Biochemist: The target is L-rhamnose mutarotase from Actinomycetota, with this sequence: MRVALHTRLKPGKEAEYERVHAVIPPELDVVLRRAGVSSWRIWRDGLDLFHVVEVEDYAAMRAALREDPANVRWQSRMAELLDVPDDYSGTDTGLDLVWELP

The starting nanobody, numbered sequentially along its chain, is: EVQLVESGGGLVQAGGSLRLFCAASGFTVSDALVAWLRQAPGKRREWVALIYSDGDIYYAKSVKDRFTISRDNAKNTVSLQMNSLKPEDTAIYFCAKSDGGGDVDDYSWGQGTQVTVSS

Here is the predicted structure of the unmutated complex.
């Protein structure tokens, strides 16, 4: 399934966000793939971040990663950069799909 | 002081093999997560193999079944056996120790060893 997300940076964190995503922790990459993620892309426009995630089941992925040590550490790092951190405990289902050209 | 020193890089023909070594000091390799990463010219760094303290091993999809990570606790080294090498494997290879944080720039890094695969 394909899920679109929006997140927002704290002011002044743009360069740092890009730096830490140059390569993510290998242990995080492993757990993302085991949780069914096949692709994750992030675009930035100013402080706004737009994600497209290709995943088998987004809710199952969030449940699998919520307490995973690699994701907990990563989300702690992201909390320094993001305006609203995500600890994967919420009911986030991503952005609503408005239209698709088949 | 934590230090990692890579060695064993060089020039090899496509289809050949090469073995890299990471000599660790200031920590015991069996107590840490150790990873091999690589960076090709003009590309982002990418991880290729990792070994957890409990001995669990994972590979990036691009190198699975061709590369083998191993650990020698007596010598305090981590090795990467690279078989069936391709020109796309040309990169500087780094050994890194995870610090338990969420940022690879905070890992303890070696200086890297060059691997060049000729076509």
């Amino acid at each position: 399934m394909r899920v679109a997300l929006h997140t927002r940076l704290k002011p002044g964190k743009e360069a740092e966000y890009e730096r830490v995503h140059a390569v993510i922790p290998p242990e995080l990459d492993v757990v993302l793939r085991r949780a069914g993620v096949s692709s994750w892309r992030i675009w930035r426009d100013g402080l706004d971040l737009f994600h497209v995630v290709e995943v088998e089941d987004y809710a199952a992925m969030r449940a699998a990663l919520r307490e995973d040590p690699a994701n907990v550490r990563w989300q702690s790092r992201m909390a320094e950069l993001l305006d609203v951190p995500d600890d994967y405990s919420g009911t986030d289902t991503g952005l609503d799909l408005v239209w698709e050209l088949p | 002081e934590v230090q990692l020193v890579e060695s064993g890089g060089g020039l090899v023909q496509a289809g050949g093999s090469l073995r890299l070594f990471c000599a660790a000091s200031g920590f015991t390799v069996s107590d840490a997560l150790v990873a091999w990463l690589r960076q090709a010219p003009g590309k982002r760094r990418e991880w290729v193999a990792l070994i957890y303290s409990d001995g669990d091993i994972y590979y990036a999809k691009s190198v699975k079944d061709r590369f083998t990570i191993s650990r020698d606790n007596a010598k305090n080294t981590v090795s990467l056996q690279m078989n069936s090498l391709k020109p796309e494997d040309t990169a500087i290879y780094f050994c890194a120790k995870s610090d338990g944080g969420g940022d690879v720039d905070d890992y303890s890094w070696g200086q890297g060893t060059q691997v060049t695969v000729s076509s």

Structural biologist: Every structure and every effect on binding we discuss is computed, not measured.

Biochemist: What happens on swapping glycine 102 to tyrosine, in the binder's CDR3?

Structural biologist: Computed binding is essentially unchanged. Gly102 only grazes the target's Pro25, Arg73, Trp74 and Arg77. The tyrosine rests against target Arg73, Ser76 and Arg77, and the binder's Gly101 gains a backbone hydrogen bond to Arg73. The added contacts bring no net benefit, so the starting design remains the incumbent.

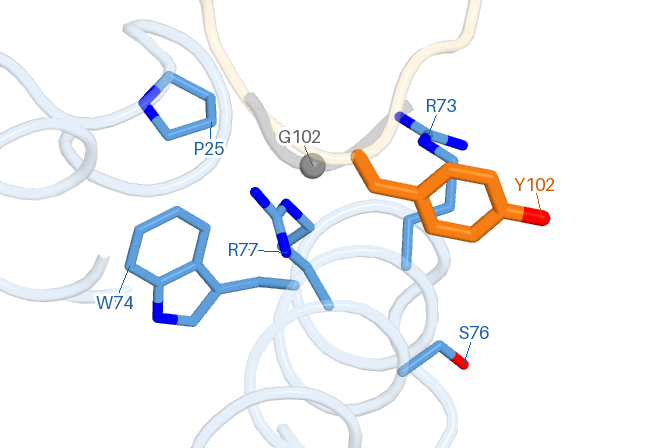
Glycine 102 to tyrosine, with the old side chain gray, the new one orange, and target Pro25, Arg73, Trp74, Ser76 and Arg77 blue. Each close-up shows one of several predicted models, with close polar atoms joined by dashes; a bond that most other predictions lack is treated as absent in the text.

Biochemist: And tyrosine 107 to phenylalanine, in the same loop?

Structural biologist: That is predicted to destabilize the complex severely. Tyr107 lies against the target's Pro26 and hydrogen-bonds to its Glu27, whereas the mutant cannot be placed reliably on the target. Phenylalanine lacks only the hydroxyl, which suggests that the bond to Glu27 is an important anchor.

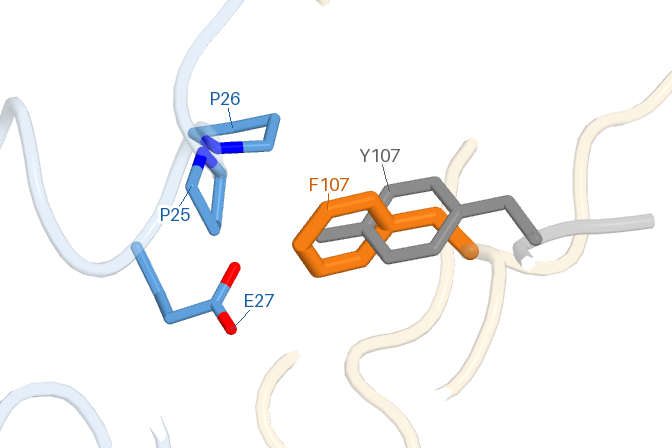
Tyrosine 107 to phenylalanine, beside target Pro25, Pro26 and Glu27.

Biochemist: What about aspartate 105 to glycine, also in CDR3?

Structural biologist: Predicted affinity is far lower. Asp105 forms a salt bridge with the target's Arg19, and no convincing binding mode emerges without it. Losing the charge pair is the likely cause, though glycine may also loosen the loop.

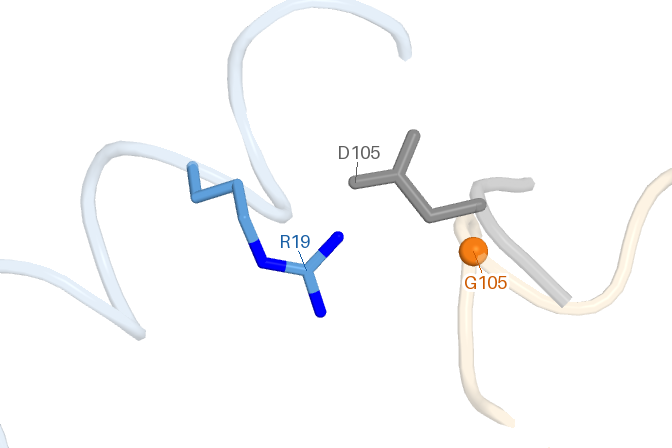
Aspartate 105 to glycine, with target Arg19.

Biochemist: How does tyrosine 52 to asparagine, in CDR2, fare?

Structural biologist: It is a better predicted binder and becomes the incumbent. Tyr52 only brushes the target's Glu27, and asparagine makes no lasting contact. Elsewhere, the binder's Asp103 now packs against target Trp74 and Arg77. The benefit may be indirect, since the contacts at position 52 don't explain it.

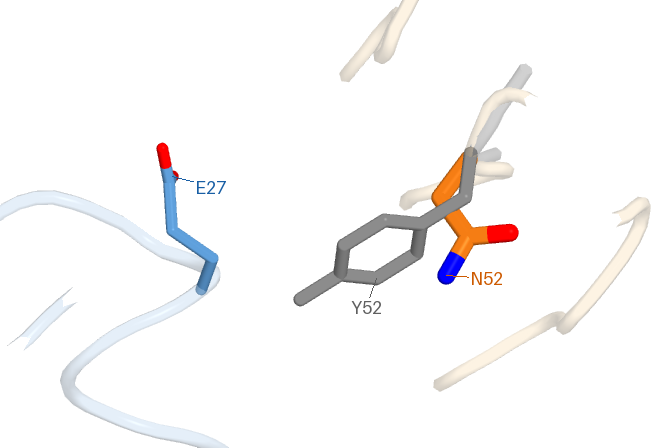
Tyrosine 52 to asparagine, with target Glu27.

Biochemist: With Asn52 in place, what does glycine 102 to tyrosine do?

Structural biologist: Computed binding goes down sharply. The ring again replaces glycine's light contacts with packing on target Arg73 and Arg77. The binder's Asp103 gains a salt bridge to target Arg19 but loses its packing on Trp74 and Arg77, so the ring may displace its neighbor. A swap tolerated in one background can be costly in another.

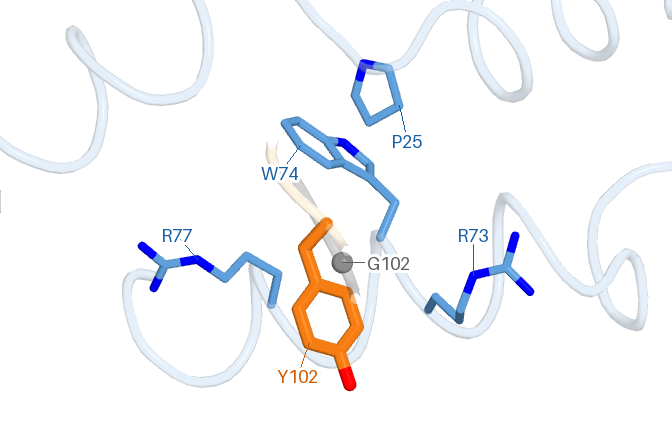
Glycine 102 to tyrosine, among target Pro25, Arg73, Trp74 and Arg77.

Biochemist: Suppose CDR3 takes serine 98 to arginine, aspartate 103 to isoleucine and tyrosine 107 to lysine together.

Structural biologist: That mutant is a much poorer predicted binder, with no dependable placement. The swaps remove the groups on Ser98 and Tyr107 that hydrogen-bond to target Glu27, and the carboxylate that pairs with target Arg77. Extra positive charge near the target's arginines may also hurt, but no single swap can be blamed.

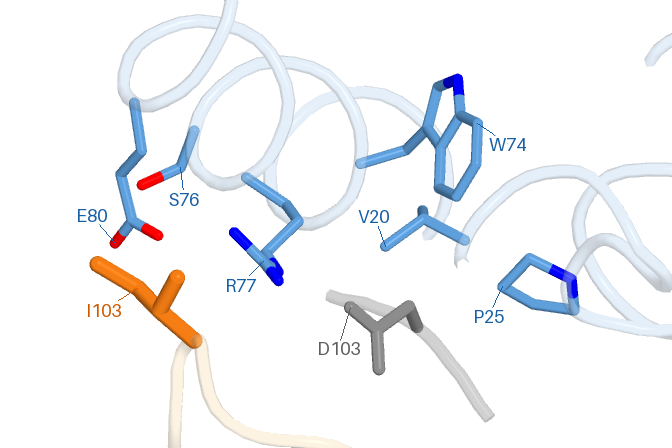
Aspartate 103 to isoleucine, overlaid on the incumbent's pose, with target Val20, Pro25, Trp74 and Arg77.

Biochemist: What comes of glycine 100 to glutamate, in CDR3?

Structural biologist: It is predicted to diminish binding greatly. Both residues merely skim the target's Arg73, so the new acid finds no salt bridge, and the binder's Asp103 loses its packing on target Trp74. Perhaps the loop needs a backbone shape that glycine adopts more easily.

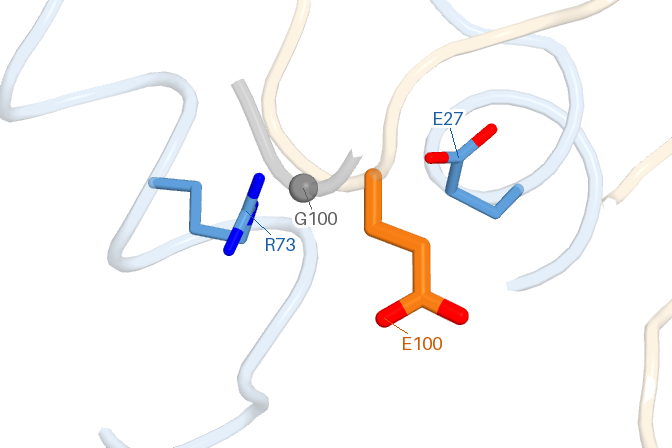
Glycine 100 to glutamate, near target Glu27 and Arg73.

Biochemist: And leucine 33 to glutamine in CDR1, with glycine 101 to asparagine and valine 104 to asparagine in CDR3?

Structural biologist: Predicted affinity is much lower, and the binder's position becomes uncertain. In the incumbent, Leu33 leans on target Glu27, Gly101 lightly meets Arg73, and Val104 skirts the stretch from Val23 to Pro26. A polar amide may suit that nonpolar stretch poorly, but the three effects can't be separated.

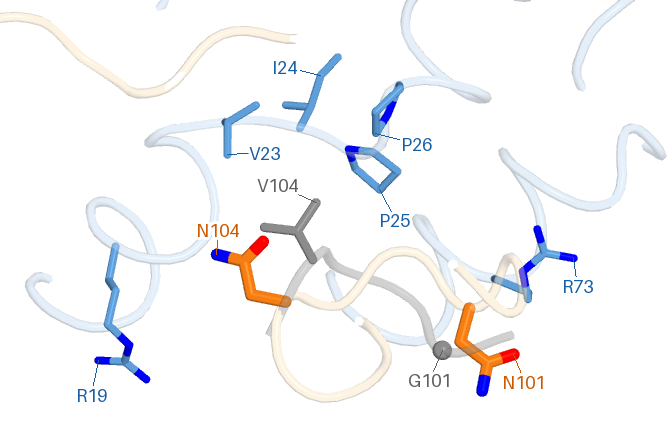
Valine 104 to asparagine and glycine 101 to asparagine, overlaid on the incumbent's pose, with target Arg19, Val23 through Pro26, and Arg73.

Biochemist: What about tyrosine 58 to phenylalanine in CDR2, plus glycine 102 to serine and tyrosine 107 to leucine?

Structural biologist: Together they are predicted to destabilize the complex strongly, leaving no trustworthy pose. Tyr58 packs against target Val30 and Arg34 and hydrogen-bonds to the latter, and both tyrosines lose their hydroxyls here. Given the earlier phenylalanine mutant, the loss at 107 could be enough, though the swaps at 58 and 102 may contribute.

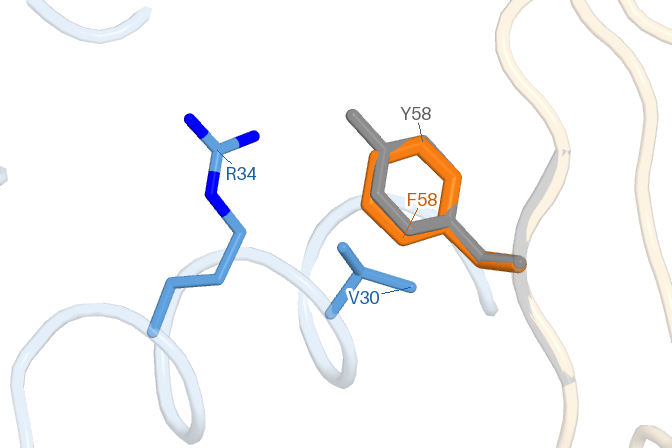
Tyrosine 58 to phenylalanine, overlaid on the incumbent's pose, with target Val30 and Arg34.

Biochemist: How about leucine 50 to methionine, in CDR2?

Structural biologist: Computed binding goes down. Leucine sits against the target's Pro26, while methionine also reaches Glu27 and Val30. The wider contact doesn't account for the decline; possibly the shorter, less flexible leucine fits better.

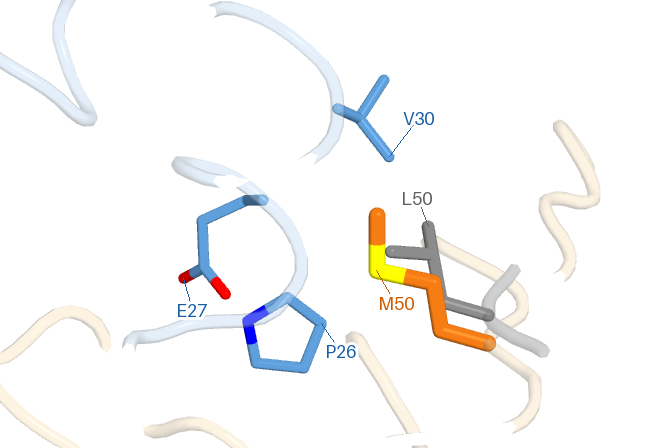
Leucine 50 to methionine, with target Pro26, Glu27 and Val30.

Biochemist: What does tyrosine 58 to glycine do?

Structural biologist: Predicted affinity holds about level, so the incumbent stays. Glycine gives up the ring's packing and its hydrogen bond to target Arg34, keeping only a faint contact with Val30. However, Arg34 now forms a salt bridge with the binder's Asp56 and a hydrogen bond with the backbone of its Ile57, which plausibly compensates.

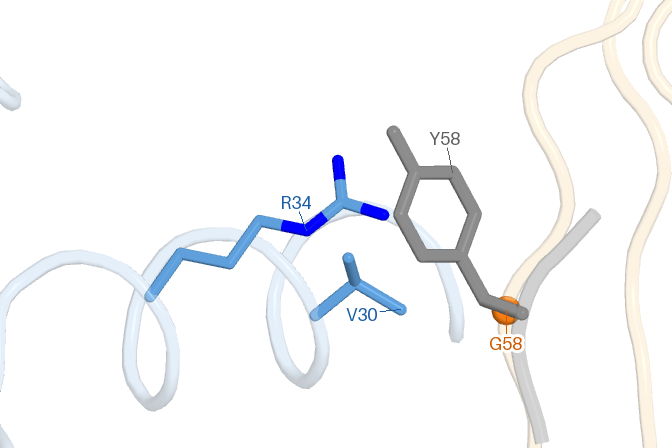
Tyrosine 58 to glycine, beside target Val30 and Arg34.

Biochemist: And aspartate 103 to asparagine, in CDR3?

Structural biologist: This is a far poorer predicted binder. Asp103 packs against target Val20, Trp74 and Arg77 and forms a salt bridge with Arg77, whereas asparagine just grazes Val20, Pro25 and Arg77. A new backbone hydrogen bond from binder Gly100 to target Arg73, and packing of binder Val104 on Pro25, don't make up for it. Since the two side chains are similar in size, the charge probably matters most.

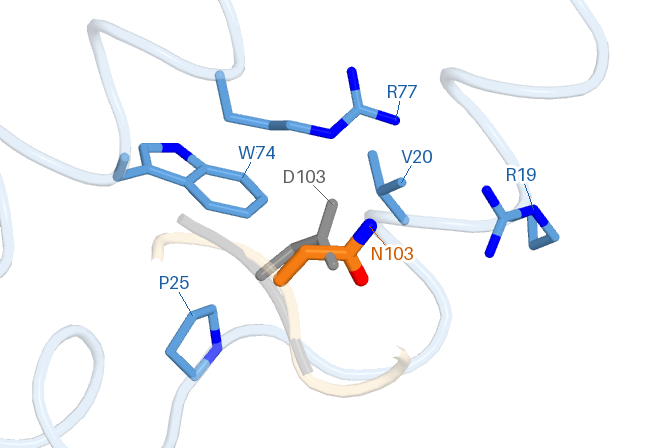
Aspartate 103 to asparagine, among target Arg19, Val20, Pro25, Trp74 and Arg77.

Biochemist: What happens with glycine 101 to glutamine, in that same loop?

Structural biologist: The swap is predicted to diminish binding substantially. Either residue makes only glancing contact with target Arg73, so the contacts offer no explanation. The loop may depend on glycine's backbone freedom here.

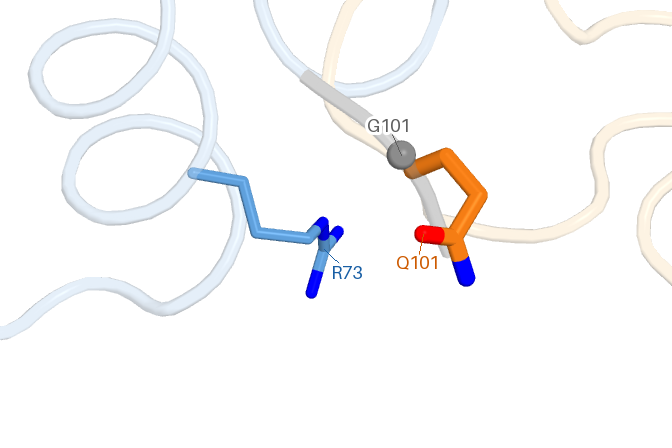
Glycine 101 to glutamine, near target Arg73.

Biochemist: And next door, glycine 102 to phenylalanine?

Structural biologist: Computed binding goes down steeply. Glycine sits loosely by target Pro25, Arg73, Trp74 and Arg77, while the mutant has no well-defined bound arrangement. As with tyrosine, a ring here seems hard to accommodate, at least in the Asn52 background.

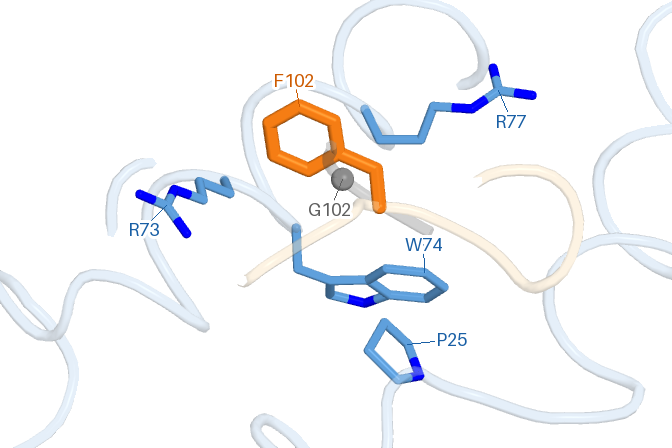
Glycine 102 to phenylalanine, with target Pro25, Arg73, Trp74 and Arg77.

Biochemist: What about leucine 33 to histidine in CDR1, with serine 53 to proline and tyrosine 58 to glycine in CDR2?

Structural biologist: The combination is predicted to boost binding, and all three swaps enter the incumbent. His33 packs against target Glu27 as leucine does, and neither residue at 53 keeps a contact with the target. With Gly58, target Arg34 again trades the tyrosine for the binder's Asp56 and Ile57 backbone. Binder Leu50 gains packing on Glu27, while Asp103 loses its packing on target Val20 and Trp74. Gly58 alone is about neutral, so the gain probably involves His33, Pro53 or an interplay among the swaps.

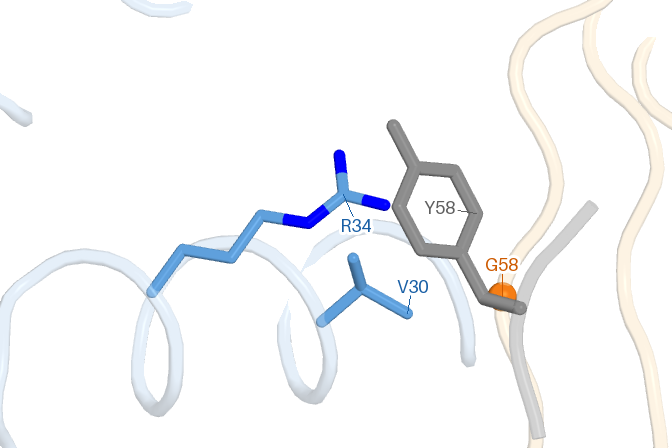
Tyrosine 58 to glycine, with target Val30 and Arg34.

Biochemist: On that incumbent, what does asparagine 52 to tyrosine do?

Structural biologist: It is predicted to stabilize the complex, and it is kept. Asn52 brushes target Glu27, and the restored tyrosine brushes Val30 as well. The binder's His33 gains a hydrogen bond to Glu27, although its Asp105 loses packing on target Arg19 and its Asp103 comes near the like-charged target Glu16. Tyrosine may help orient His33, which would explain why it is favored here but not in the Leu33 background.

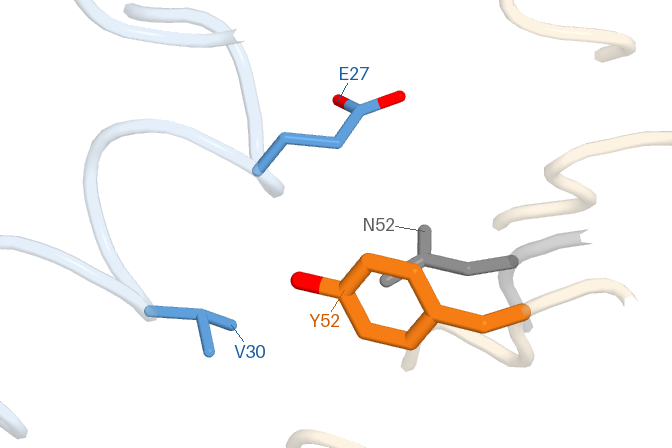
Asparagine 52 to tyrosine, near target Glu27 and Val30.

Biochemist: Which design ranks highest overall?

Structural biologist: That one, with predicted affinity far higher than the start's and a confidently modelled interface. It differs from the start by leucine 33 to histidine, serine 53 to proline and tyrosine 58 to glycine. Its sequence is: EVQLVESGGGLVQAGGSLRLFCAASGFTVSDAHVAWLRQAPGKRREWVALIYPDGDIGYAKSVKDRFTISRDNAKNTVSLQMNSLKPEDTAIYFCAKSDGGGDVDDYSWGQGTQVTVSS

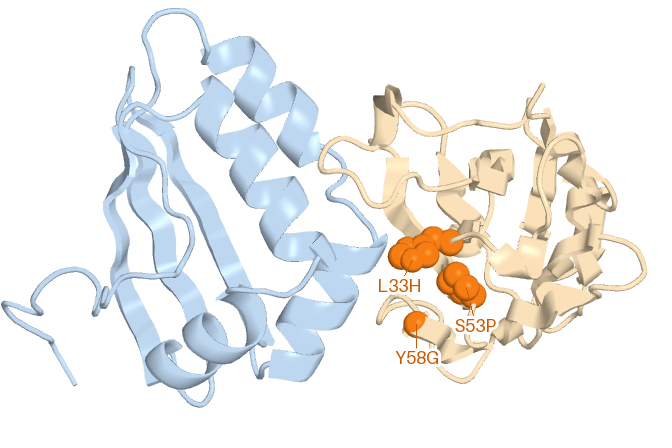
The whole final complex, with the target pale blue, the binder pale orange, and side chains that differ from the start as orange spheres.

Biochemist: So what does this target want from a binder?

Structural biologist: The predictions favor acidic side chains facing its arginines: binder Asp103 with Arg19 and Arg77, Asp105 with Arg19, and, when position 58 is glycine, Asp56 with Arg34. They also favor hydrogen-bond donors around target Glu27, supplied by His33, Ser98 and Tyr107, with the clearest evidence for the tyrosine's hydroxyl.

Packing completes the modelled interface. The binder's Trp47, Leu50 and Tyr107 cover target Pro26, with framework Trp47 also meeting Val30 and hydrogen-bonding to Asp29. Binder Val104 rests on target Val23, and framework Arg44 on Ala22.

The predictions argue against removing the charge at binder position 103 or 105, dropping the hydroxyl at 107, or putting methionine at 50. Glycine is the safest choice at 100 through 102, where no tested replacement helps. The preferred residue at 52 depends on the rest of the binder, so it is worth rechecking whenever CDR1 or CDR2 changes.